# Mutating a minibinder against a hemerythrin-like domain

A lone methionine sat among the leucines, threonines and many charged side chains of this helical binding site. The target was a hemerythrin-like domain-containing protein from Pirellulaceae, and the binder was a 74-residue minibinder.

Target sequence: MPDLQRLTDAAVTKLLTEHALLHDLLEEADRITAEGDSAEPLVLGLNELRDMMHDQFAKEECGGYLQETISIAPRYSSECEQLRLDHRLLLSDIDAMLDDLHHSPTEALATFHVRFRDFTTRYLNHEHHENAVVQKALEDDIGVGD

Starting binder: ESYLNQILDILVEIAAEEDDKEKIREIFDKEVDKFLEKNLGDSKKDKLIKERLKRNADKQLKYFLEFKEMLANQ

Predicted structure:
């Protein structure tokens, strides 16, 4: 049974919106490739995603989830460091896709769907793992009644 | 700070003071239009960005109201 008191409308809405944005970008890449259109809308959308991710990751690392999780439940510090590494790898991946679209747009578009689907899987798995770690740390801190 | 996160903050602030879904929709649509016109111009690039942000804002609103209704029914 999910702990709905932990979740907020804003957190759920953000996750659902991120999911929809990721799917929209795949559809846009398919359309651009099929119609031979400019890749500019795809580049703009990827920049929007990157900016959202960067802002979110910074908040989690500098004073939010991850720092407080380690302080409350030090046994999760290795998992929190893996989550920080995931942030660097995900941002590096989207930067690389943007660079390739900029410098080699035809080749980047040809492989974009496969490359971005792999990225999407890793990003959504990261979000799920991060939520699970934070949830477990909070439950251990609050739920230790015994 | 990303535009998408700023738009979500607008929605949360409206919903903190208003419970009626149709009123939340009306206020949010107006505030998003104001936000987009304040931060972006009329170039082709800016028009594409506005279109994408508006589409995303509409999805934010849809999911927010659906989740709010789900919690109210529990």
């Amino acid at each position: 049974m999910p702990d709905l008191q932990r979740l907020t409308d804003a957190a759920v809405t953000k996750l659902l919106t991120e999911h929809a944005l990721l799917h929209d970008l795949l559809e846009e890449a398919d359309r651009i490739t099929a119609e031979g259109d400019s890749a500019e809308p795809l580049v703009l959308g990827l920049n929007e995603l990157r900016d959202m991710m960067h802002d979110q990751f910074a908040k989690e690392e500098c004073g939010g989830y991850l720092q407080e999780t380690i302080s409350i439940a030090p046994r999760y510090s290795s998992e929190c460091e893996q989550l920080r590494l995931d942030h660097r790898l995900l941002l590096s991946d989207i930067d690389a896709m943007l660079d390739d679209l900029h410098h080699s747009p035809t080749e980047a578009l040809a492989t974009f769907h496969v490359r971005f689907r792999d990225f999407t899987t890793r990003y959504l798995n990261h979000e799920h793992h991060e939520n699970a770690v934070v949830q477990k740390a909070l439950e251990d801190d609050i739920g230790v009644g015994d | 700070e990303s535009y998408l996160n700023q738009i979500l903050d607008i929605l949360v602030e409206i919903a903190a003071e208003e419970d009626d879904k149709e009123k939340i929709r009306e206020i949010f649509d107006k505030e998003v239009d104001k936000f987009l016109e304040k931060n972006l111009g009329d170039s082709k690039k800016d028009k594409l960005i506005k279109e994408r942000l508006k589409r995303n804002a509409d999805k934010q609103l849809k999911y927010f109201l659906e989740f709010k209704e789900m919690l109210a029914n529990q």

All structures and binding outcomes here were predictions, with no experimental measurements behind them. Each mutant was made from, and compared with, the best design so far, called the incumbent.

## 1. F67D

With F67D, predicted binding rose. In binder helix 3, the phenylalanine had rested against target T8, D9 and V12. The aspartate instead lay against L16 and hydrogen-bonded to T17, including its backbone. Binder A16 and F64 also gained backbone hydrogen bonds, to target R6 and T17 respectively. The gain may therefore have reflected a shifted pose as much as the aspartate itself. F67D was carried forward.

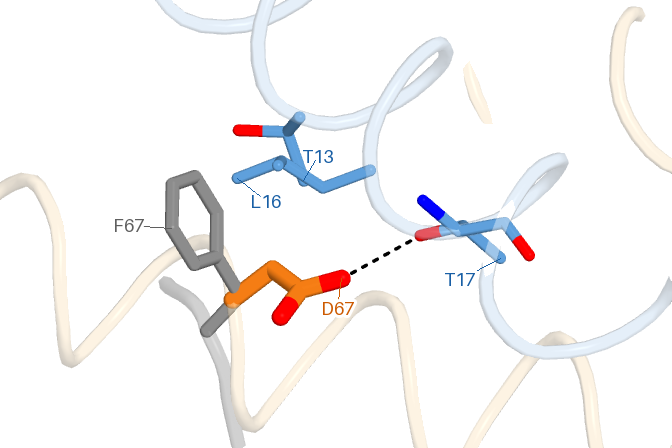
F67D near target T13, L16 and T17, with the old binder laid onto the new pose (old side chain gray, new one orange, target residues blue). These views use one predicted model apiece and draw its polar contacts as dashes; the text counts only contacts that most of the models share.

## 2. N56R

After N56R, predicted binding deteriorated sharply. The helix 3 asparagine had sat against target L21 and hydrogen-bonded to E48, whereas the mutant could not be docked reliably. Arginine could in principle pair with E48, but it was probably too long for this spot.

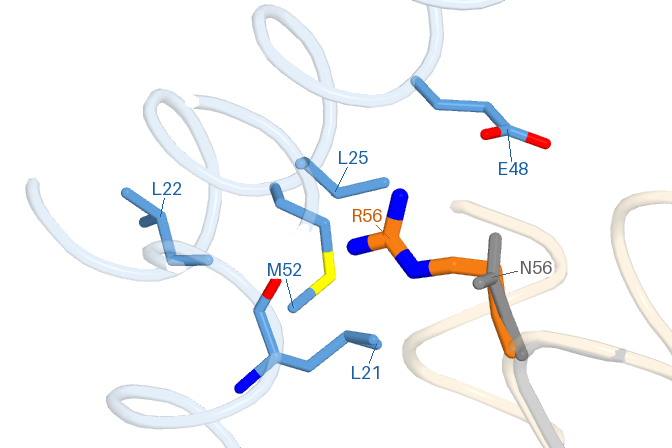
N56R overlaid on the earlier design's pose, near target L21, L25 and E48.

## 3. D9P

D9P yielded a far looser binder in the prediction, with no dependable binding mode. Binder D9, in helix 1, had formed a salt bridge with target K14. Proline removed that charge and, lacking a backbone NH, probably disrupted the helix too.

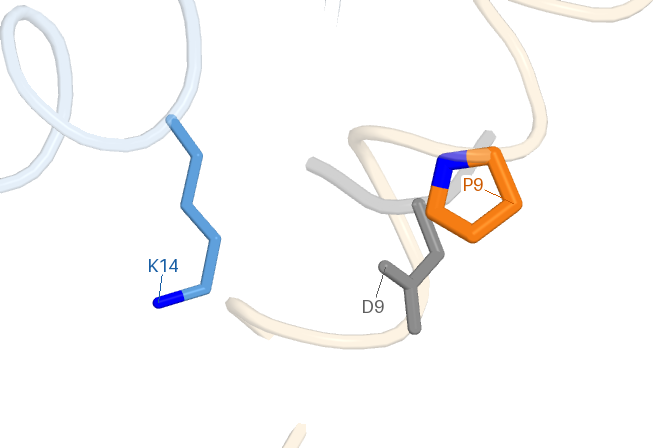
D9P beside target K14.

## 4. E1Q

The E1Q mutant matched the incumbent in computed binding and was not kept. Glutamate and glutamine alike only grazed target D55 from the binder's N-terminal loop, so the charge there seemed to matter little.

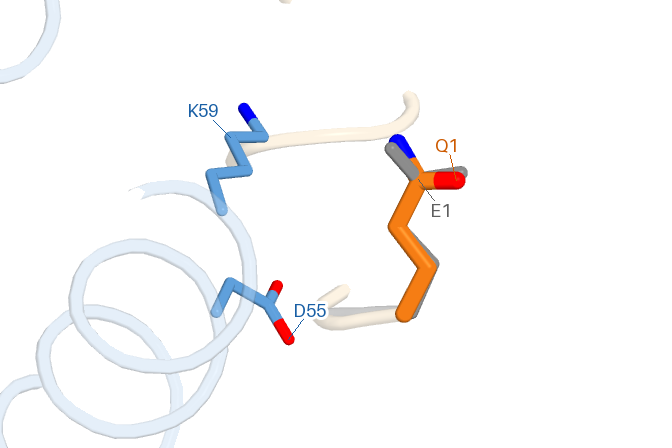
E1Q near target D55 and K59.

## 5. L48M

Given L48M, predicted binding stayed level. The helix 3 leucine had brushed target E40 and L44, and the longer methionine settled more fully against both. Elsewhere, binder F64 lost its backbone hydrogen bond to target T17. The extra packing brought no net benefit, and leucine stayed.

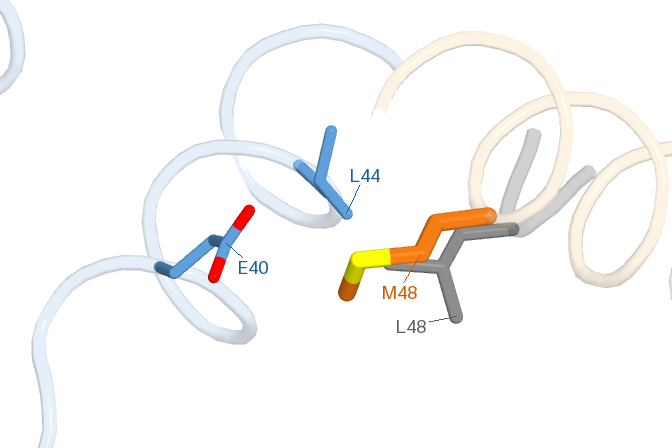
L48M beside target E40 and L44.

## 6. N5Q

Following N5Q, modelled binding fell steeply, and no credible complex emerged. The helix 1 asparagine had nestled against target D55 and hydrogen-bonded to it. Glutamine offered the same amide one methylene farther out, which suggested that reach mattered as well as chemistry.

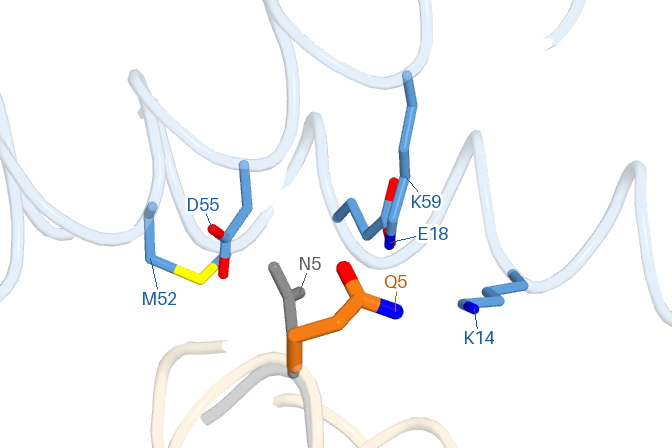
N5Q overlaid on the earlier design's pose, near target E18, M52 and D55.

## 7. N56Y, F64W, K68I, L71I

Together, N56Y, F64W, K68I and L71I gave a much weaker predicted binder of uncertain placement. All were in helix 3. Binder N56 had contacted target L21 and E48, and F64 had contacted T13 and T17. K68 had skimmed T13, while L71 had covered V12, T13 and L16. The larger aromatics may have crowded the interface, but no mutation could be singled out.

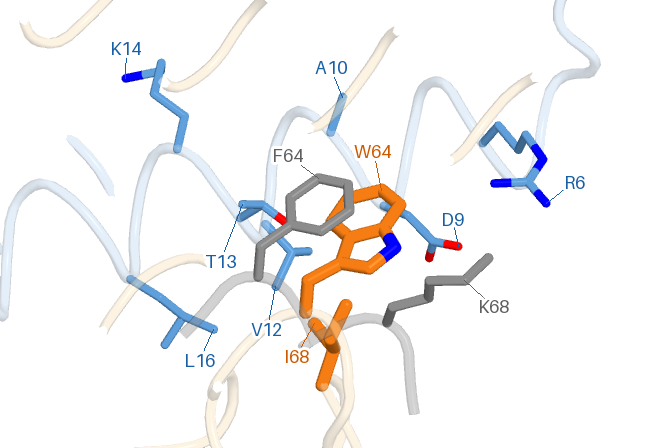
F64W and K68I near target D9, V12, T13 and L16.

## 8. V12T, D19P, N56K, L71N

The mutant carrying V12T, D19P, N56K and L71N badly underperformed the incumbent in predicted binding, and its pose was unresolved. Binder V12 had leaned on target K14, and loop residue D19 had formed a salt bridge with R6. The mutations removed that charge pair, lengthened the side chain facing target E48, and made two hydrophobic contact residues polar. Any of these could have contributed.

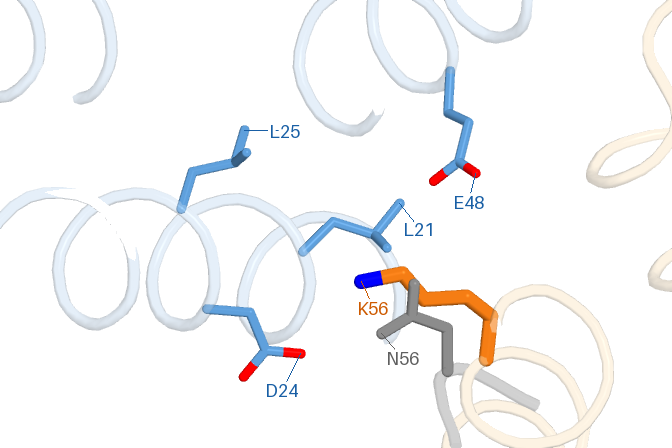
N56K near target L21, D24, L25 and E48.

## 9. A16L, E17K, E18F, F64L

With A16L, E17K, E18F and F64L, predicted binding dropped sharply, leaving no trustworthy pose. Around the end of helix 1, binder A16 had made a backbone hydrogen bond to target R6, which binder E17 and E18 had touched lightly. Losing both acids and adding a lysine may have disfavored that arginine. F64L also removed the ring lying on target T13, and the effects could not be separated.

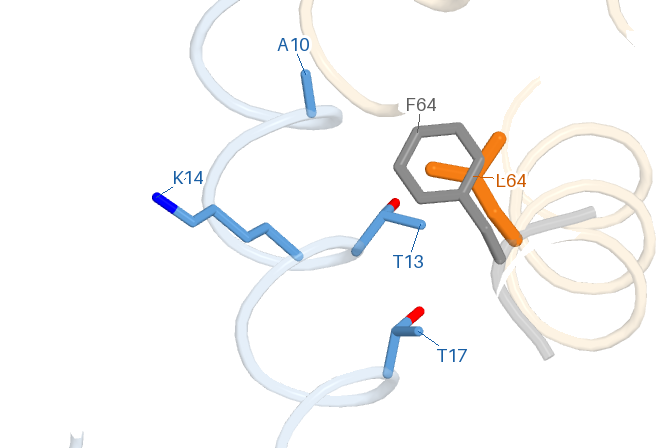
F64L overlaid on the earlier design's pose, near target T13, K14 and T17.

## 10. Y63R

After Y63R, computed binding worsened greatly. The helix 3 tyrosine had spanned target T17, A20 and D24, hydrogen-bonding to D24. The mutant had no reliable pose, suggesting that a flexible cation could not replace the ring, even beside an acid.

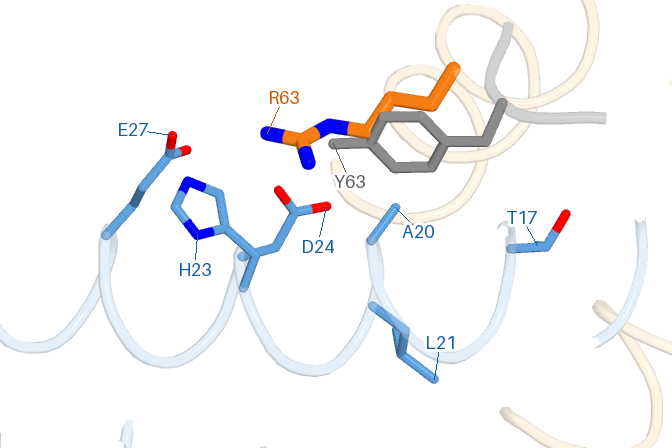
Y63R near target T17, A20, D24 and E27.

## 11. Y63A

Y63A produced a far looser predicted binder that could not be placed with confidence. A methyl group could neither cover target A20 as tyrosine had nor hydrogen-bond to D24. Excess length alone was thus unlikely to be the whole story at this position.

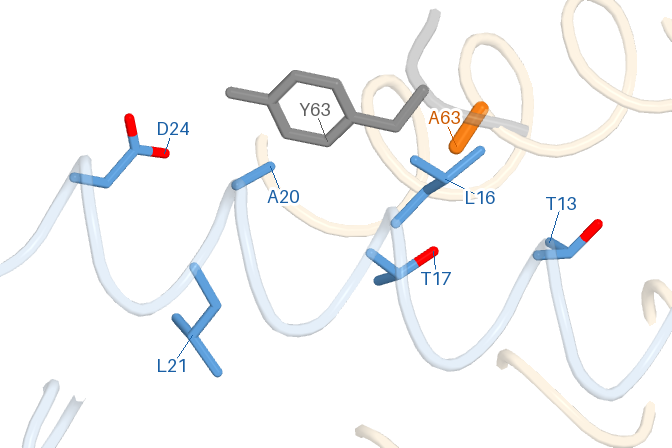
Y63A near target T17, A20, L21 and D24.

## 12. N5M

The N5M mutant underperformed the incumbent in modelled binding. Methionine fitted against target E18, M52 and D55 but gave up the asparagine's hydrogen bond to D55. Binder F64's backbone bond to target T17 also disappeared. Taken with N5Q, this suggested that the acidic surroundings preferred a short hydrogen-bond donor.

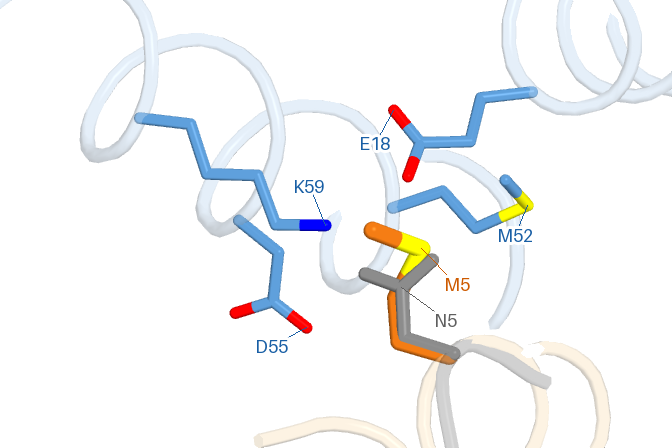
N5M among target E18, M52, D55 and K59.

## 13. Q60M

Given Q60M, predicted binding rose. The helix 3 glutamine had pressed against target T17 and L21, whereas methionine touched them only lightly. Binder A16 and D19 lost their bonds to target R6, and binder K59 left L21. These contacts did not explain the gain, although a nonpolar side chain may have been cheaper to bury beside a leucine. Q60M was carried forward.

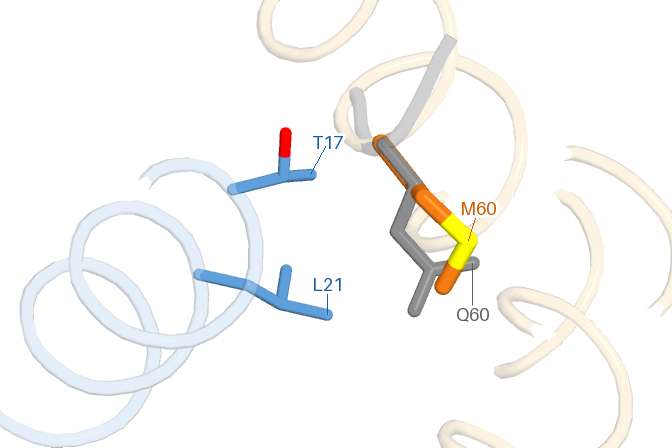
Q60M beside target T17 and L21.

## 14. Y63H

After Y63H, predicted binding improved. Like the tyrosine, histidine lay against target A20 and D24 and hydrogen-bonded to D24, so the contacts gave no clear reason for the advantage. Both residues combined a flat ring with a donor, a pairing that arginine and alanine lacked, and the smaller ring perhaps fitted better. This mutant became the incumbent.

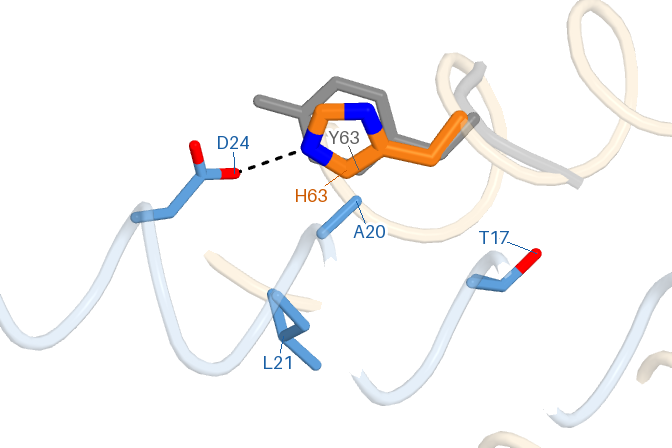
Y63H near target T17, A20, L21 and D24.

## 15. E1Q

On this background, E1Q yielded a predicted binder equivalent to the incumbent. The terminal glutamate had made glancing contact with target D55 and K59, and glutamine brushed only D55. Little seemed to depend on either contact, and the mutation was not kept.

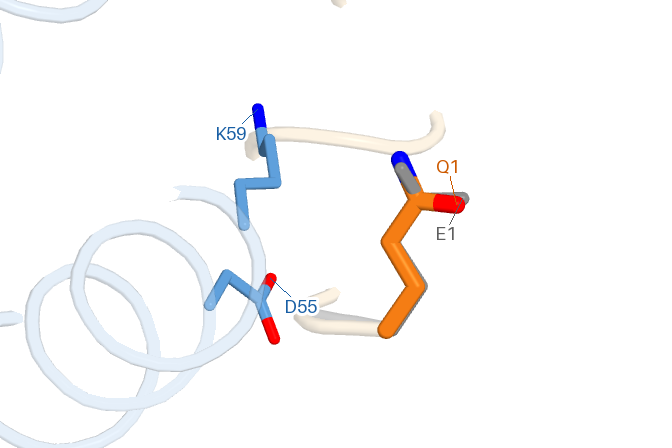
E1Q near target D55 and K59.

## 16. E1Q, Y3I, D29S, D67F

The mutant combining E1Q, Y3I, D29S and D67F outperformed the incumbent in predicted binding, and all four mutations were kept. Binder position 1 remained marginal, while positions 3 (helix 1) and 29 (helix 2) had no consistent target contact before or after. Position 67 traded its hydrogen bonds to target T17 for a ring lying across L16, T17 and A20, a different patch from the one F67 had first occupied. Binder L71 exchanged target L16 for D9, and binder K59 came near the like-charged target R31. The new ring packing was a plausible contributor, but D67F was not tested alone.

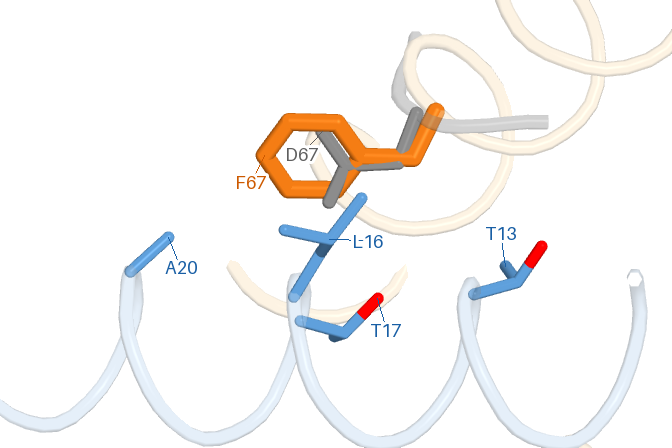
D67F near target T13, L16, T17 and A20.

## The resulting design

Mutant 16 was the best overall, with a confidently modelled interface and far better predicted binding than the start. It carried E1Q, Y3I, D29S, Q60M and Y63H, with position 67 back at phenylalanine.

Final binder: QSILNQILDILVEIAAEEDDKEKIREIFSKEVDKFLEKNLGDSKKDKLIKERLKRNADKMLKHFLEFKEMLANQ

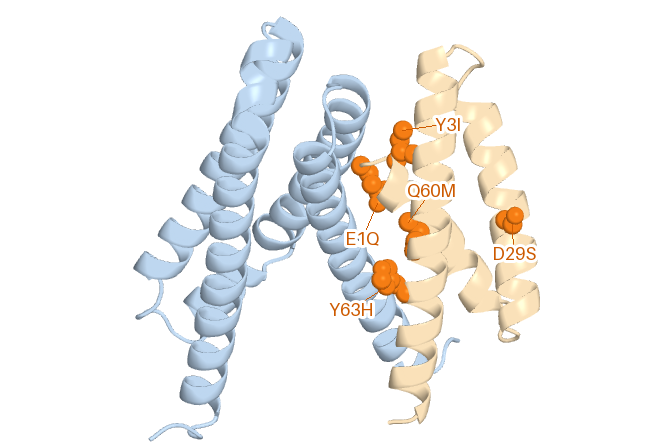
The whole final complex, with the target pale blue, the binder pale orange and side chains that differ from the start as orange spheres.

## What the target wanted

The predictions favored a largely nonpolar helix 3 face, with binder M60, F64, F67 and L71 along the target stretch from D9 to L21. Position 67 also accepted an aspartate bonded to target T17, and its preference may have depended on the pose. From helix 1, binder L4 covered target L21 and M52, while L8 and V12 lay against K14.

Among polar contacts, the predictions favored asparagine at binder position 5 for target E18 and D55, and at 56 for E48. Position 63 did best with a hydrogen-bonding ring facing target D24, histidine ahead of tyrosine. The final model also paired binder D9 with target K14, D19 with R6, and R52 with E28 and E48, though those charges were never cleanly tested.

The predictions argued against longer side chains at binder positions 5 and 56, arginine or alanine at 63, and proline at 9 within helix 1. Removing the charge at position 1 or adding packing at 48 made little difference.